Designing a minibinder for CheX

The target is the bacterial chemotaxis protein CheX.

Target sequence: MLDTIDYSVKHFFKHILRSKLETTNSLDNAEYYGASICLGDNVKELSCYLIFKKESLQALASRLLGDDAKMSEDDYCDLCKEVANQIIGYAKRLLADAYDDYTISVPEYLGKVKDFKLGFTHEFFYKLEENTFCVGIIEKKK

Starting binder: GPADEAEARAFVREAVEIRRSDESFSERLRRFDAVAARLAGSSDPDALSRYLSFLEELPEPIARRLQSVTRFAFGSR

Backbone model:
Amino acid sequence: MLDTIDYSVKHFFKHILRSKLETTNSLDNAEYYGASICLGDNVKELSCYLIFKKESLQALASRLLGDDAKMSEDDYCDLCKEVANQIIGYAKRLLADAYDDYTISVPEYLGKVKDFKLGFTHEFFYKLEENTFCVGIIEKKK
Amino acid sequence: GPADEAEARAFVREAVEIRRSDESFSERLRRFDAVAARLAGSSDPDALSRYLSFLEELPEPIARRLQSVTRFAFGSR
Repeated sequence: MLDTIDYSVKHFFKHILRSKLETTNSLDNAEYYGASICLGDNVKELSCYLIFKKESLQALASRLLGDDAKMSEDDYCDLCKEVANQIIGYAKRLLADAYDDYTISVPEYLGKVKDFKLGFTHEFFYKLEENTFCVGIIEKKK
Repeated sequence: GPADEAEARAFVREAVEIRRSDESFSERLRRFDAVAARLAGSSDPDALSRYLSFLEELPEPIARRLQSVTRFAFGSR
């Protein structure tokens, strides 16, 4: 599941936005906003945390509609949740081609993320136009 | 055929109108999601490809953004 999630992140930015991501080892010291979504099979559940610098969300919005000056906090919330849904949703579809029994939750908005001590078992760090974001994962056995 | 082309061009006109509207970012994305649902539900199996191809007739910055937002809206399906 982890390699498929990493592939889905890169696919999303390459295919939808025609952007090449860089991988990195950490997040910049900045304000972040997050959404969570769960992806599970018969054996385990991944709680996936997608954590974006605000400027990363602004860059994404500009690439989609060309005007980020009018975005409210509700707009950031909706965009953050939808990106999480698409990335993990696509990963689920790729996994379902090999196995039949994957489940996905609805995304949940986390608001500002100030503390990254959530106990992630796995972390992926990326850069979009010099702005960092992260996919943090908490794995639980069922 | 001609009916399938007319349908795809109607979707392009709708996409342009949504982009230009005074609605919020989230409201415009929701309307693009509705366009994606209707493209996915079309009897034309090439509806999306035809629509994306006709978007290329628009000025480059507009065409690129509409292609991206439509692919984004399809990603939720």

Every structure and binding outcome here is a computed prediction, and nothing has been measured.

Which way does predicted affinity move with the binder edits L29F and F72L?

Result: Sharply downward. In the parent, F72 on helix 4 lies against target F12, I16, L64, E82, V83 and Q86, while L29 on helix 2 only grazes target L79. The candidate cannot be placed reliably on the target, so its contacts offer no explanation.

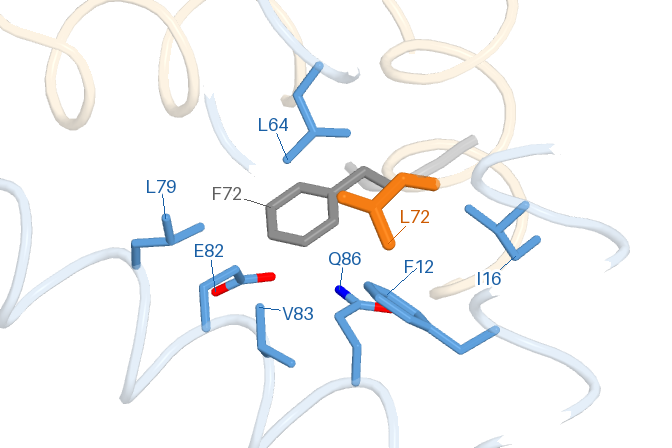
F72L near target F12, I16, L64 and V83, with the old side chain gray, the new one orange and target residues blue. Only one of the repeated predictions is pictured each time, with dashes for its possible hydrogen bonds; some don't hold up in repeat predictions, and the text doesn't count them.

Claim: the S68L, R77K candidate is predicted to bind better than the parent. Agree or disagree?

Result: Disagree; it is modelled to bind worse. Position 68 on helix 4 trades a hydrogen bond to the target's I16 backbone for packing against target L17 and R63, perhaps a poor exchange. Loop position 77 loses its faint contact with target R93.

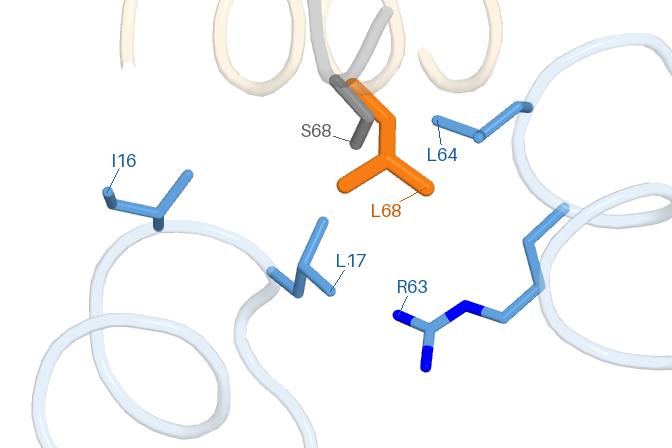
S68L near target I16, L17 and R63.

Is the predicted effect of S68Y and R77D on affinity positive, negative or null?

Result: Strongly negative. The tyrosine touches and hydrogen-bonds to target R63 but gives up the bond to the target's I16 backbone. D77 makes no lasting contact.

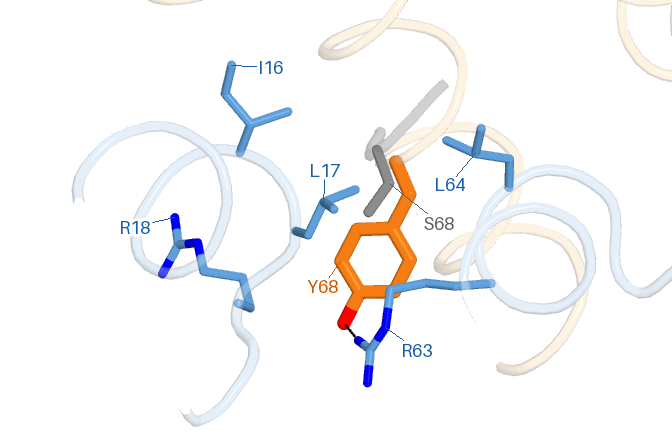
S68Y near target I16, R18 and R63.

In which direction do R65N and F74L push predicted binding?

Result: Far upward. On helix 4, R65 merely rests against target G66, whereas N65 hydrogen-bonds to the backbone of target S62 and R63. A short amide plausibly suits these exposed backbone groups. Position 74 has no stable contact either way, though an indirect contribution is possible. Both edits enter the parent.

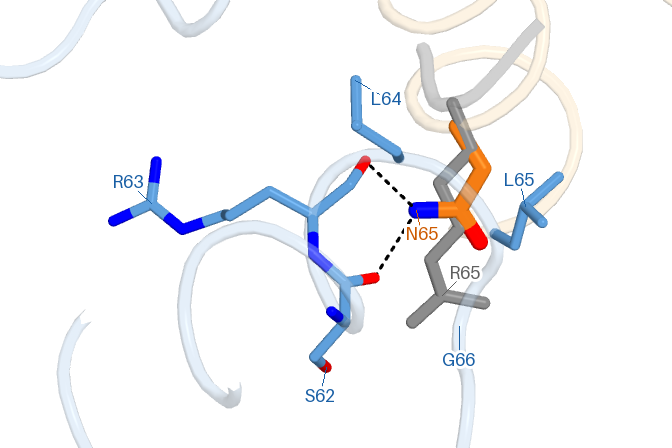
R65N near target S62, R63 and G66.

Is predicted binding gained or reduced with S68D and S76L?

Result: Greatly reduced. D68 forms salt bridges with target R18 and R63 but loses the bond to the target's I16 backbone. In the binder's loop, L76 leans on target Q86 where serine hydrogen-bonded to target E82. The new charge pairs may not repay those losses.

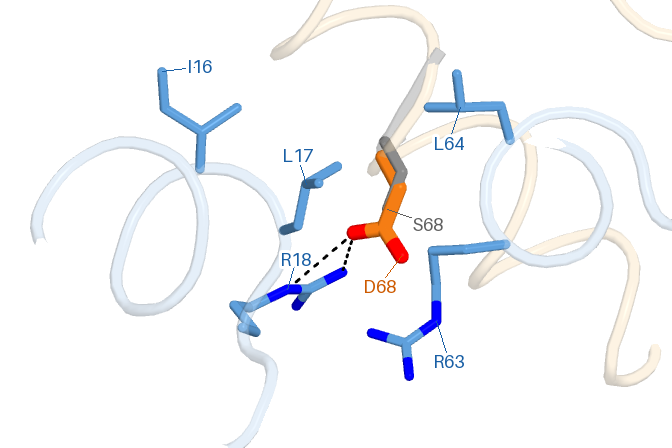
S68D near target I16, R18 and R63.

Where does predicted affinity go with S68N and G75L?

Result: Upward. On helix 4, glycine barely reaches the target, but L75 nestles against target F12, Q86 and Y90, probably burying nonpolar surface. N68 touches target L17 and shifts its hydrogen bond from the target's I16 backbone to that of R63. Either edit could be responsible, and both carry forward.

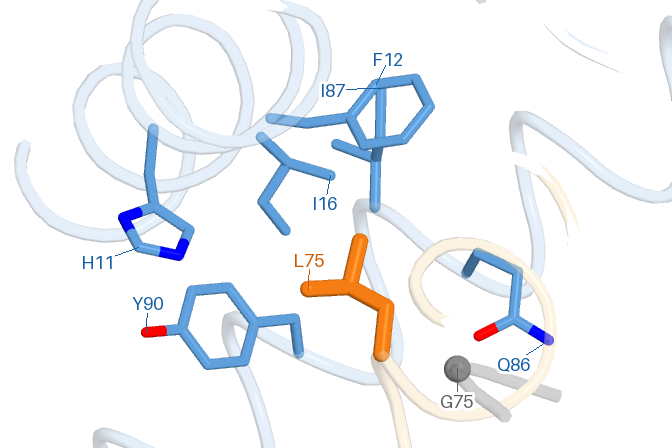
G75L near target F12, Q86 and Y90.

Claim: N68A with F72L improves predicted binding. Agree or disagree?

Result: Disagree; the prediction is far worse. Alanine's side chain cannot hydrogen-bond to the target's R63 backbone. L72 touches target F12, I16 and Q86 but lets go of L64, E82 and V83, suggesting that leucine underfills this site.

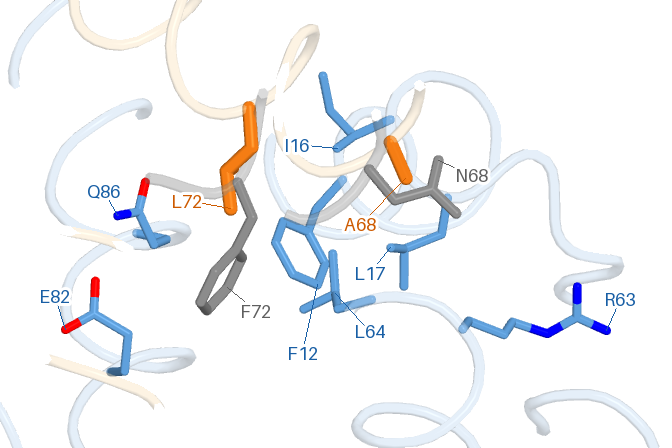
F72L and N68A near target F12, L17, R63 and L64.

Do R64P and N65M have a positive, negative or null effect on predicted affinity?

Result: Strongly negative. M65 lies against target G66 without asparagine's bonds to the backbone of target S62 and R63. Proline removes a positive charge near target R18, but may also distort helix 4.

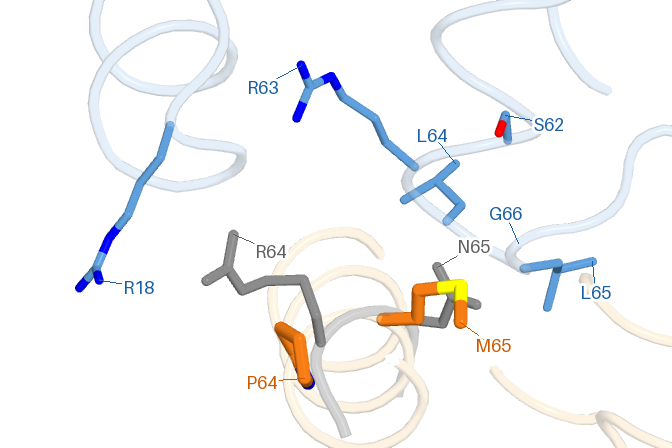
N65M and R64P near target R18, S62, R63 and G66.

Which way do F25M and D33R, both on helix 2, push predicted binding?

Result: Steeply downward. R33 turns a repulsion with target E82 into a salt bridge. However, M25 loses the ring's contacts with target A61 and M71, and binder S26 loses its hydrogen bonds to target D75 and D78. Those losses seem to outweigh the charge pair.

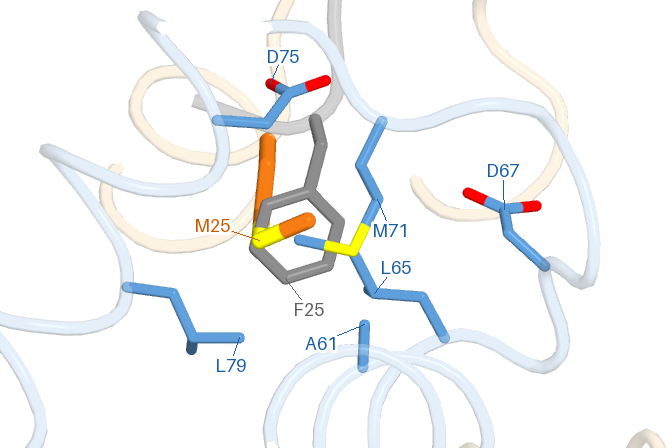
F25M near target A61, L65, M71 and L79.

Do R19L and L75S gain or reduce predicted binding?

Result: They reduce it. S75 hydrogen-bonds to target Q86 but abandons target F12 and Y90, whose rings likely prefer a nonpolar partner. On helix 1, L19 touches target L65 where arginine bonded to its backbone.

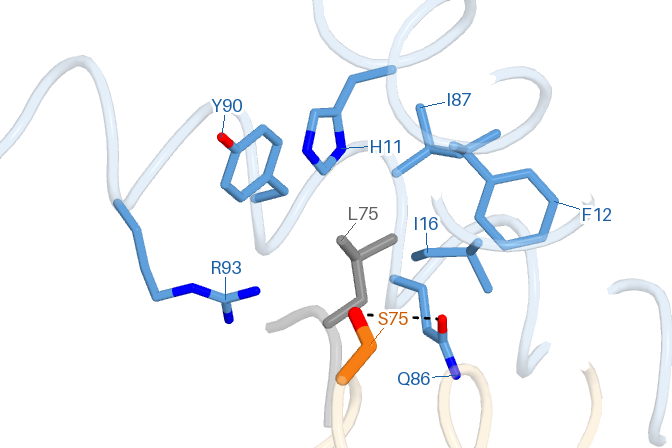
L75S near target F12, Q86 and Y90.

How does predicted affinity move with S26H and L75H?

Result: Downward. H26 keeps its backbone bond to target D75 and its bond to target D78, but loses the side-chain bond to D75. The more polar H75 contacts target I16, Q86 and Y90 but misses F12. Either loss could matter.

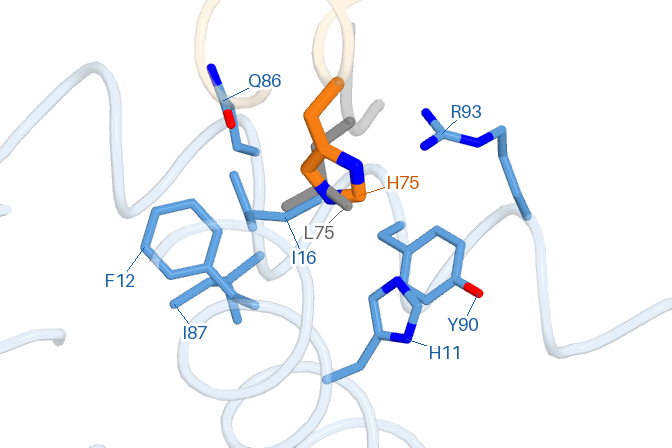
L75H near target F12, I16, Q86 and Y90.

Claim: the S26D, L29I candidate binds better than the parent in the prediction. Agree or disagree?

Result: Disagree; it is expected to bind much worse. Serine hydrogen-bonds to target D75 and D78, while aspartate loses those bonds and sets a negative charge beside D78, where repulsion is likely. I29 also loses leucine's contact with target E82.

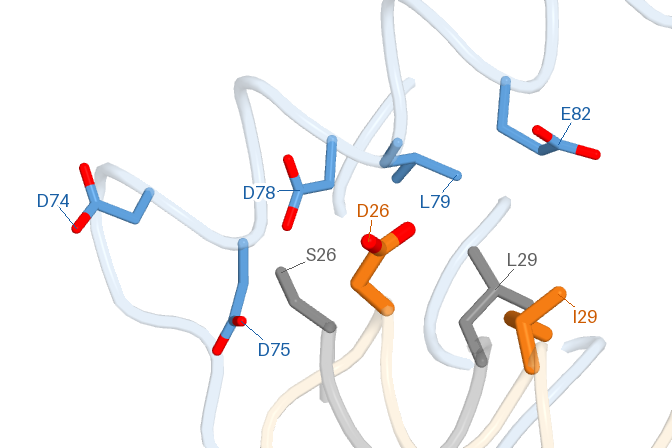
S26D and L29I near target D75, D78 and E82.

Is the computed effect of R28N and R71W on affinity positive, negative or null?

Result: Strongly negative. On helix 2, R28 lies along target L65 and forms a salt bridge with target D67. The shorter, neutral asparagine only brushes L65. W71 on helix 4 touches target I16 just as arginine does, so its bulk brings no evident benefit.

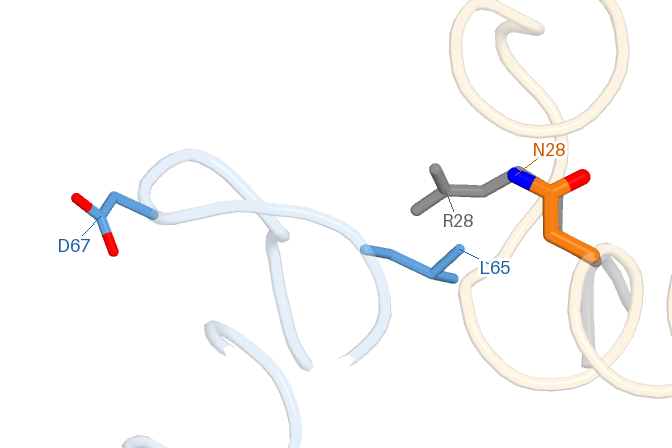
R28N near target L65 and D67.

In which direction do R71Y and F72V push modelled binding?

Result: Downward. Y71 retains the contact with target I16. The small V72 keeps target F12 and L64 but no longer reaches E82, V83 or Q86, again suggesting an underfilled site.

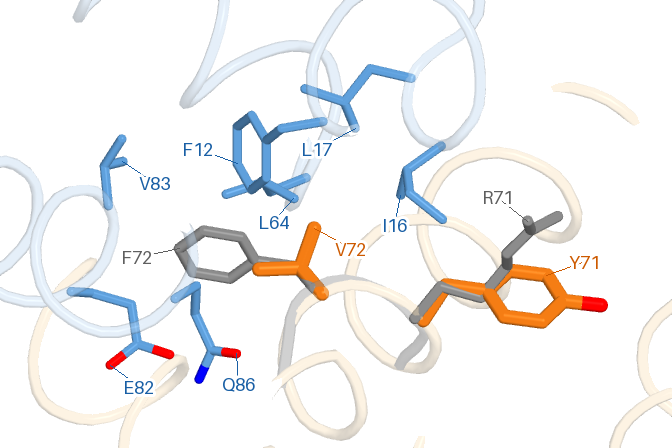
F72V and R71Y near target F12, I16, L64 and V83.

With N68Q and S76F, is predicted binding gained or reduced?

Result: Greatly reduced. The longer Q68 bonds to the backbone of target L17 instead of R63. F76 still touches target G89 and gains a backbone bond to target R93, but loses serine's hydrogen bonds to target Q86. Both sites may prefer the shorter polar residue.

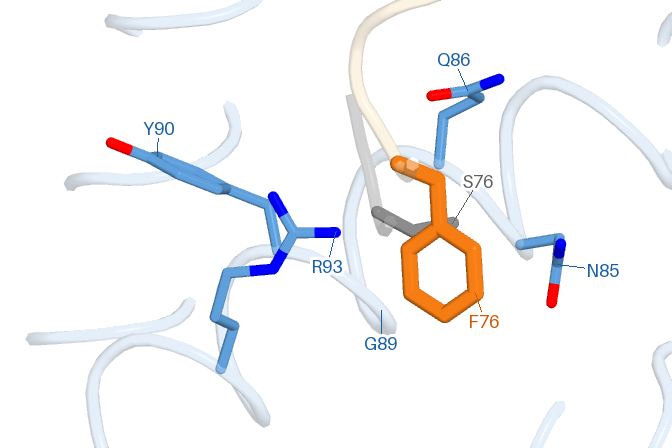
S76F near target Q86, G89 and R93.

Which way does predicted affinity move with L29Y and I62E?

Result: Upward. Y29 preserves leucine's packing against target E82 and adds a hydrogen bond to it, a natural pairing of hydroxyl and carboxylate. Position 62 on helix 4 has no stable target contact before or after, so any part it plays is unexplained. Both edits are kept.

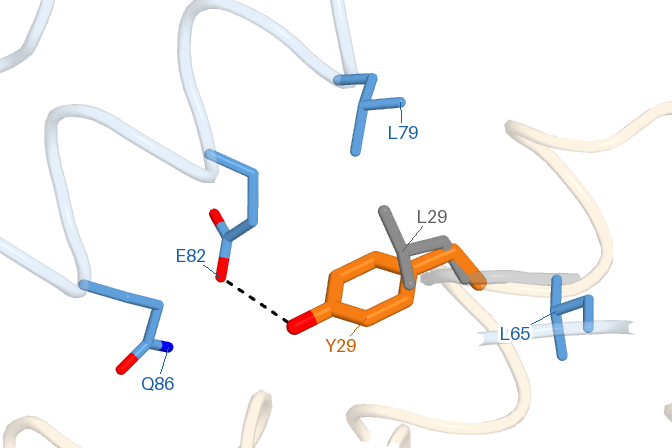
L29Y near target L79, E82 and Q86.

The best design overall carries L29Y, I62E, R65N, S68N, F74L and G75L. It has a confidently modelled interface and is predicted to bind far better than the start.

Final binder: GPADEAEARAFVREAVEIRRSDESFSERYRRFDAVAARLAGSSDPDALSRYLSFLEELPEPEARNLQNVTRFALLSR

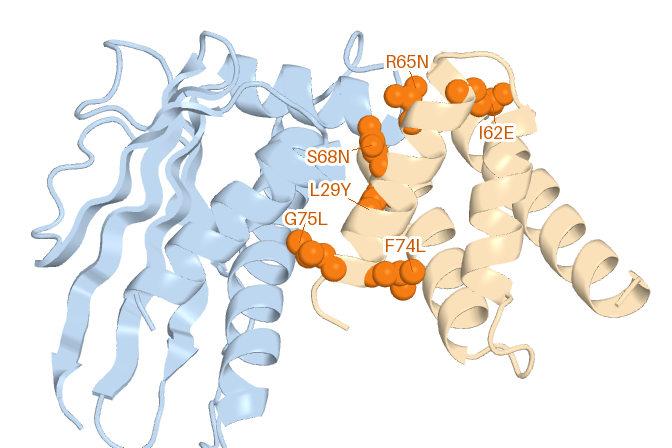
The final complex, with the target pale blue, the binder pale orange and side chains that differ from the start as orange spheres.

What does CheX want from a binder? Edits come in pairs here, so each preference is an inference. The predictions favor three nonpolar anchors on the binder: F25 against target A61, L65, M71 and L79; F72 against target F12, L64 and V83; and L75 against target F12 and Y90.

Around these, they favor well-placed polar groups. Binder N65 and N68 meet the target backbone at S62 and R63, and binder S76 bonds to target Q86. The target's acidic D75 and D78 suit binder S26, its E82 suits binder Y29, and its D67 can pair with binder R28.

The predictions argue against shrinking the aromatic anchors, making binder position 75 polar, putting an acid at 26, or replacing the short polar side chains at 65, 68 and 76 with larger ones. They also disfavor buying a salt bridge at the cost of existing hydrogen bonds and packing.